Scientist: The target is dihydrofolate reductase from Enterococcus: MLIALWAQDQNGVIGKDGKLPWSLPNDMKFFKEQTTGNAIIMGRKTFESMGEKALPNRVNIVLTSDKDYKADQVLIFHTVEEILHYIEQHEGKYYLIGGTGIFRSMLAYCTDLYRTTIESEFEGDVYFPEELIDRNEWTLTKTIPGIMDERNHYPHIFELFTKK

The starting minibinder is: NEIDLSKLSIEEKLDRAKKAFEKVNAEVGFSEFRFHYYLFEFSDDEEEREILVQNIKDIIRKHLKDEETQELALKIFEAMVKLNQ

Computed backbone of the complex, before any changes:
């Protein structure tokens, strides 16, 4: 089962200067709840933005064309085909977590999309590639309102889509 | 000391440490820290927490080259870990 998992603002911003433009603990809680006990798939730049440290209690998969790249406690693949073969051999949930290169190369294989829409506008230099999502192919099956409190300052909603 | 911190509950001390650390993190602005920090905060698994604690310390040492700022961030984080036990 392959799921795209990301957060964006109202304009599709997902990053600024190699980092998240917002601090939103409730979105990180959702990320943890979805990915714990499962697998995450990311590009090398996304792994670097996480400090090049594997997240515990999930399989960390890094896609890079650099055949000399090495990192502790991650699975490194060099092609999408290698990752798809691994998924065929190992049953479970696999979450595409970015960046844009991973979404461009692998979104077509997803059966589900888990999008957090932050109802604010942020300055950003990285955008989710919205042209990859054909509205006719996806059904919104669930929405979960985001929690607002002293540490969660931005209105947000979790939107769960399933491929028709 | 206008507030006697020794009279605060463990919960109040933890809340103050978390807020101070979040302020330092916002001022320093490294997002790779945030992934591990929030996973640590939301974890009740001791082995997971230990791995995340070490990851966070390594990230702090890697990115905060100013010795005084690095030492402050490490001390605040270590205080949060102790209060969260």

Colleague: Every structure and outcome here is a computed prediction, with no laboratory measurement behind it.

Scientist: What does E32M+L52D do to the binder?

Colleague: The modelled interface improves greatly, and this variant becomes the parent. Binder M32 still lies against target S49 and G51, though without the glutamate's backbone hydrogen bond to S49 or its contact with M50. Binder D52 only grazes target P56, where leucine packed. An uncharged methionine may suit that surface better, but neither mutation is isolated, and the contacts don't explain so large a gain.

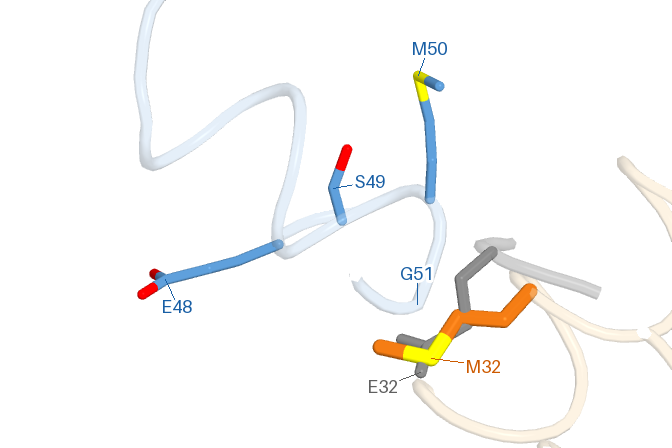
Binder E32M beside target E48, S49, M50 and G51, with the old side chain gray, the new one orange and the target's residues blue. Dashes in these pictures mark polar contacts in a single prediction; the discussion ignores those that don't recur across predictions.

Scientist: What about V28L, in the binder's second helix?

Colleague: It is predicted to bind much worse. Valine skims target D17 and G18, while leucine just reaches target K19. Such faint contacts explain little; perhaps the larger side chain disturbs how the helix sits.

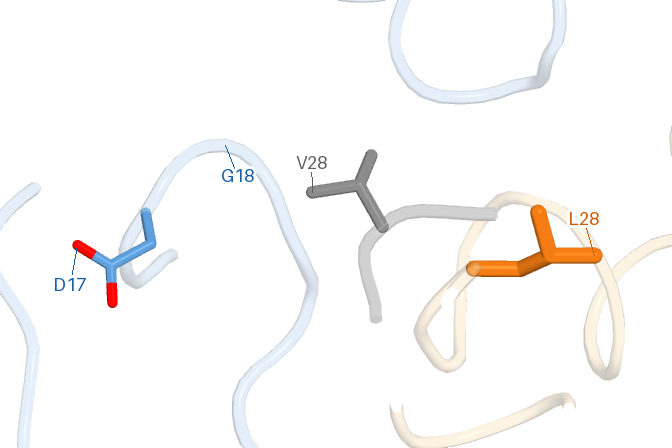
Binder V28L near target D17 and G18.

Scientist: And N55Y, in the third helix?

Colleague: Computed binding goes down sharply. The binder's asparagine rests against target K53 and hydrogen bonds to the backbone of A54. With tyrosine, the binder has no reliable placement, possibly because the ring is too bulky beside this target loop.

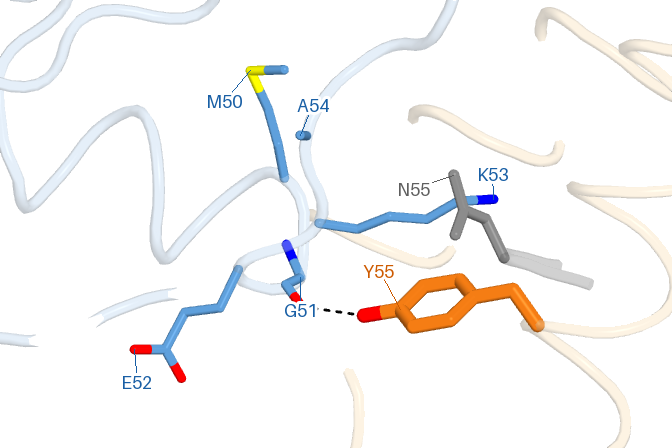
Binder N55Y with target M50 through A54.

Scientist: How does E48M fare?

Colleague: The modelled interface deteriorates badly, leaving the docking uncertain. Binder E48 forms a salt bridge with target K32, hydrogen bonds to N57 and lies against P56. Methionine has similar reach but lacks the carboxylate, which is probably what matters.

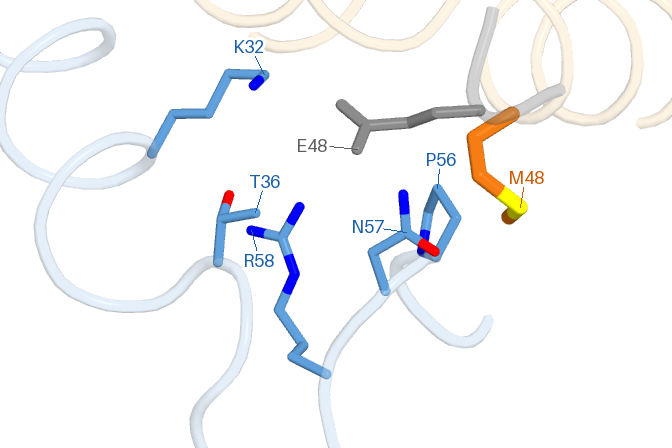
Binder E48M, overlaid on the parent's pose, with target K32, P56, N57 and R58.

Scientist: What happens with D58K?

Colleague: The variant is far less likely to bind, by the model. Binder D58 pairs with target K53 in a salt bridge. Lysine would put like charges together, which may be why no dependable pose emerges.

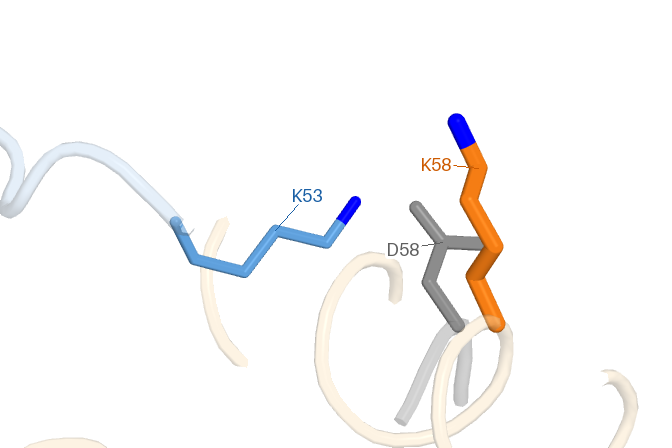
Binder D58K, overlaid on the parent's pose, beside target K53.

Scientist: And E11R+D45E together?

Colleague: The predicted effect is strongly negative, and the binder's placement is unresolved. In the parent, E11 on the first helix makes a salt bridge with target R151, while binder loop residue D45 only brushes target N57. Repulsion between arginines is a plausible cause, though the pair of mutations can't be separated.

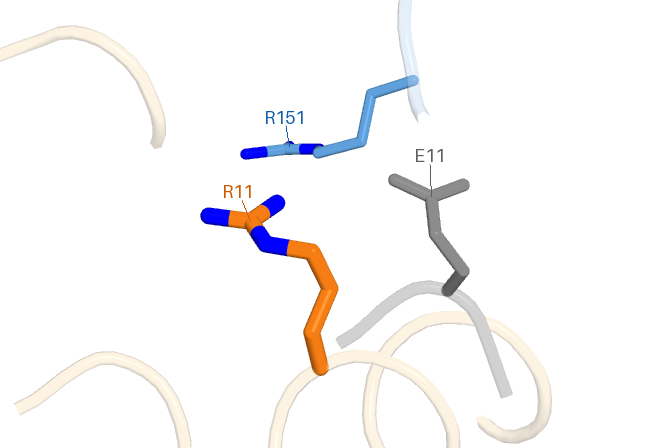
Binder E11R, overlaid on the parent's pose, beside target R151.

Scientist: What does N55W give?

Colleague: Predicted binding falls steeply. As with tyrosine, there is no trustworthy pose to replace the asparagine's contacts with target K53 and A54. That supports the idea that large rings don't fit here.

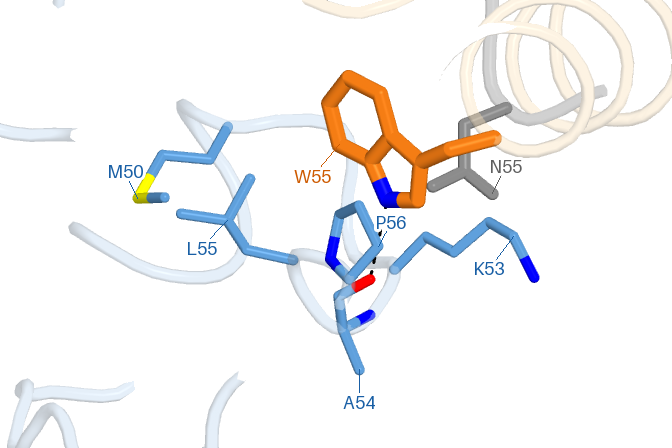
Binder N55W with target M50, K53, A54, L55 and P56.

Scientist: What about E48Y on the binder?

Colleague: It is predicted to bind far worse, again without a settled pose. Tyrosine can hydrogen bond, but cannot replace the salt bridge to target K32. Together with methionine, it suggests this position needs negative charge.

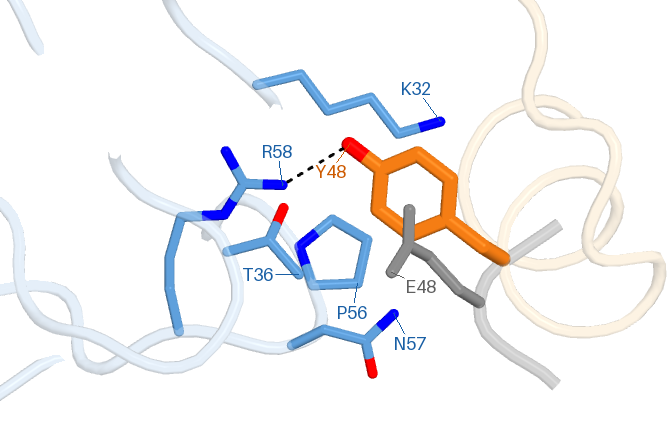
Binder E48Y with target K32, T36, P56, N57 and R58.

Scientist: How does S31G do?

Colleague: The modelled interface deteriorates, though less severely. Binder S31 sits against target K19, and glycine keeps no lasting contact. Binder E27 gains a salt bridge to K19 and binder I10 meets target R151, apparently without compensating. Glycine's flexibility may also loosen the helix.

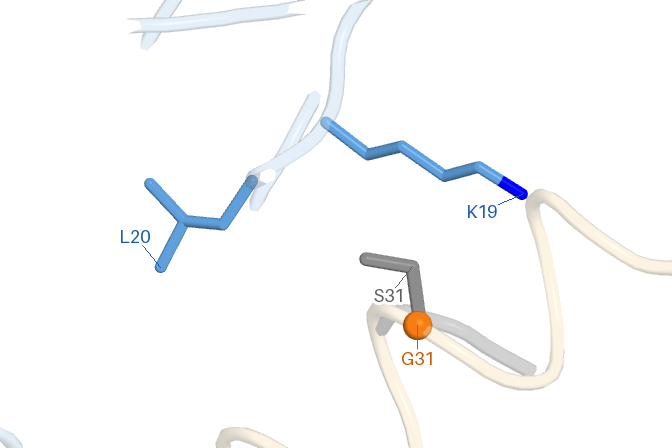
Binder S31G beside target K19 and L20.

Scientist: And E11D?

Colleague: Computed binding goes up, so this is the new parent, carrying E32M+L52D as well. Like glutamate, the aspartate lies against target R151 and forms a salt bridge with it. A shorter side chain might hold that pairing with less freedom to move, but the contacts don't show why it helps.

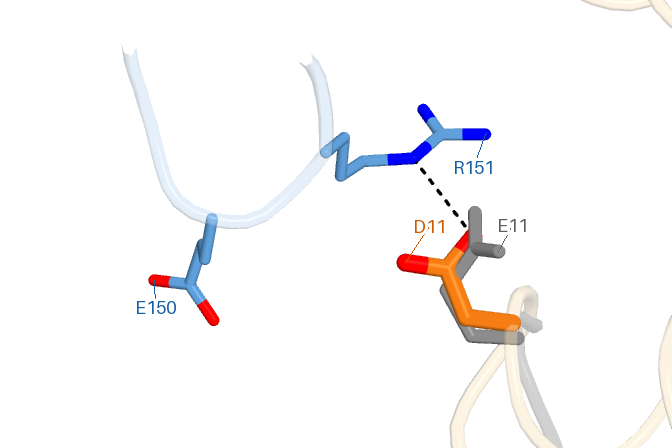
Binder E11D beside target E150 and R151.

Scientist: What comes of I10T+V28L?

Colleague: The predicted effect is heavily negative. Binder position 10 loses its slight touch on target R151, and position 28 its slight touch on target D17, G18 and K19. The salt bridge from binder D11 to R151 also goes. V28L is the likelier cause, given its earlier result.

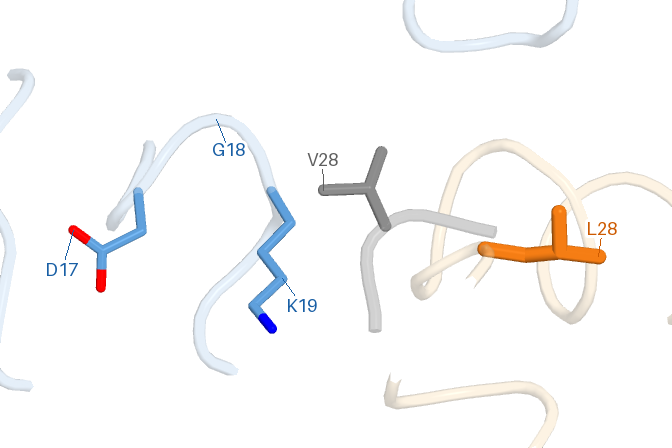
Binder V28L near target D17, G18 and K19.

Scientist: And V28L alone, on this parent?

Colleague: By the model, it is much less likely to bind, so the drop doesn't require I10T. Leucine makes no persistent target contact. Binder S31 shifts from target K19 to S49, binder F30 meets target L20 and M28, and the D11 salt bridge disappears. Leucine seems to alter how the binder is seated.

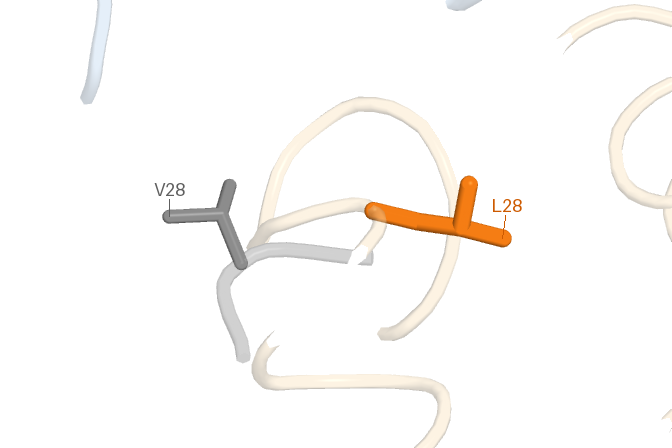
Binder V28L, with the parent overlaid on the variant's pose and no target residue close enough to draw.

Scientist: What does E41L+S43E do?

Colleague: The modelled interface gets much worse. Binder loop residue 43, which hardly reached target K32, now forms a salt bridge with it. However, leucine at binder position 41 gives up the glutamate's salt bridge to target R151, and D11 loses its own too. Those losses probably outweigh the gain, although neither mutation is seen alone.

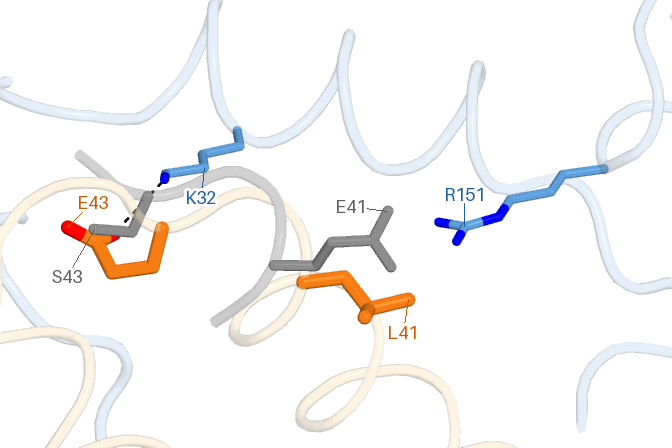
Binder E41L+S43E with target K32 and R151.

Scientist: What about E22S+E50K?

Colleague: Computed binding stays about level, and the parent is kept. Neither binder position, in the first and third helices, has a lasting target contact before or after, which may be why even a charge reversal is tolerated.

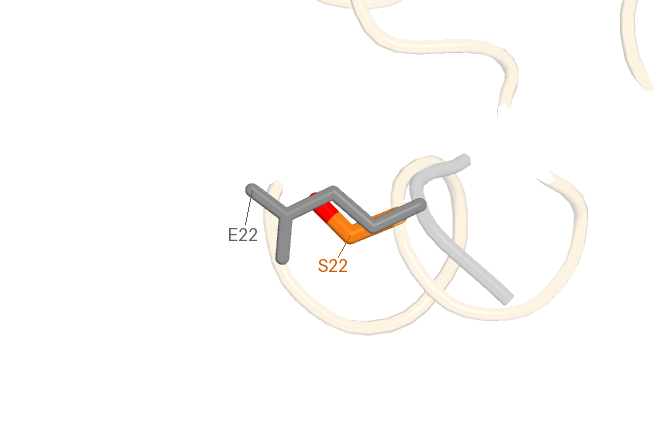
Binder E22S, with no target residue close enough to draw.

Scientist: And N55I+L83K?

Colleague: It is predicted to bind about as well as the parent, which stays. Binder I55 rests on target K53, as asparagine does in this parent, and position 83 in the fourth helix remains out of contact. Position 55 therefore seems to limit bulk more than it demands polarity.

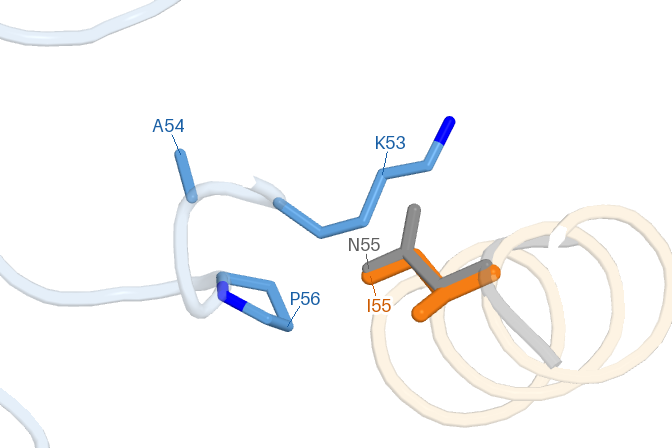
Binder N55I with target K53, A54 and P56.

Scientist: How does I10T+N25G fare?

Colleague: The modelled interface is essentially unchanged, so neither mutation is carried forward. Threonine grazes target R151 as isoleucine does, and binder loop position 25 holds no target contact either way. This fits V28L causing the drop in I10T+V28L.

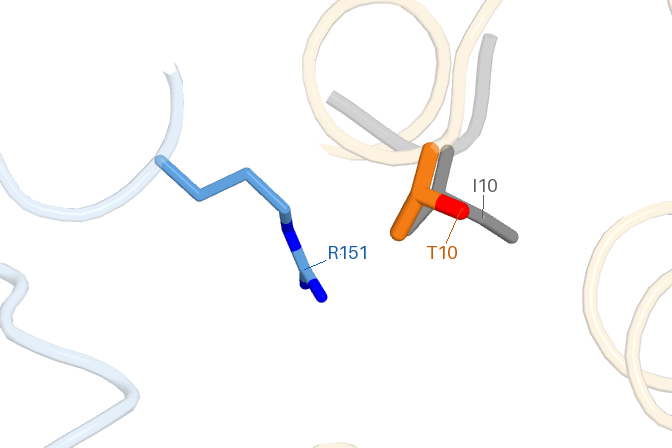
Binder I10T beside target R151.

Scientist: Which design is best overall?

Colleague: The one with E11D+E32M+L52D, which has a confidently modelled interface and is predicted to bind far better than the start: NEIDLSKLSIDEKLDRAKKAFEKVNAEVGFSMFRFHYYLFEFSDDEEEREIDVQNIKDIIRKHLKDEETQELALKIFEAMVKLNQ

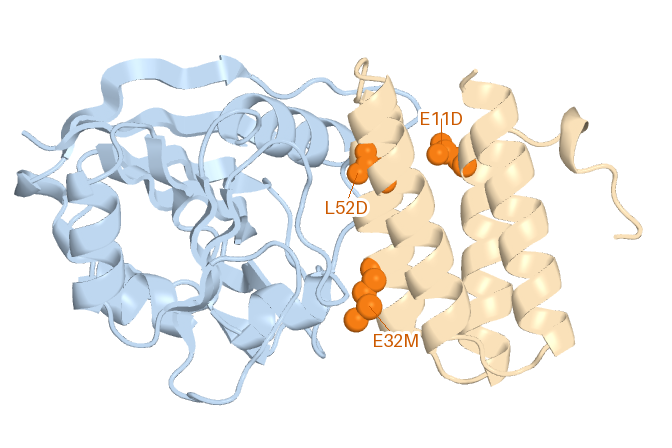
The final complex, with the target pale blue, the binder pale orange and side chains that differ from the start as orange spheres.

Scientist: So what does this target want from a binder?

Colleague: The predictions favor a hydrophobic center with complementary charges around it. Binder F35, Y38, L39 and F42 together cover target P25, M28, F31, M50 and L55, while binder H36 and Y38 hydrogen bond to the target's M50 backbone and S23, respectively. These positions are never varied, so their role is inferred from structure alone.

The mutations point to acids facing the target's basic residues: binder E48 at K32, D58 at K53, and D11 and probably E41 at R151. Aspartate does better than glutamate at binder position 11, and M32 and D52 are favored as a pair. The predictions also favor keeping binder V28 and S31, with a modest side chain such as asparagine or isoleucine at 55. They argue against leucine at 28, glycine at 31, large aromatics at 55, and neutralizing or reversing those acids.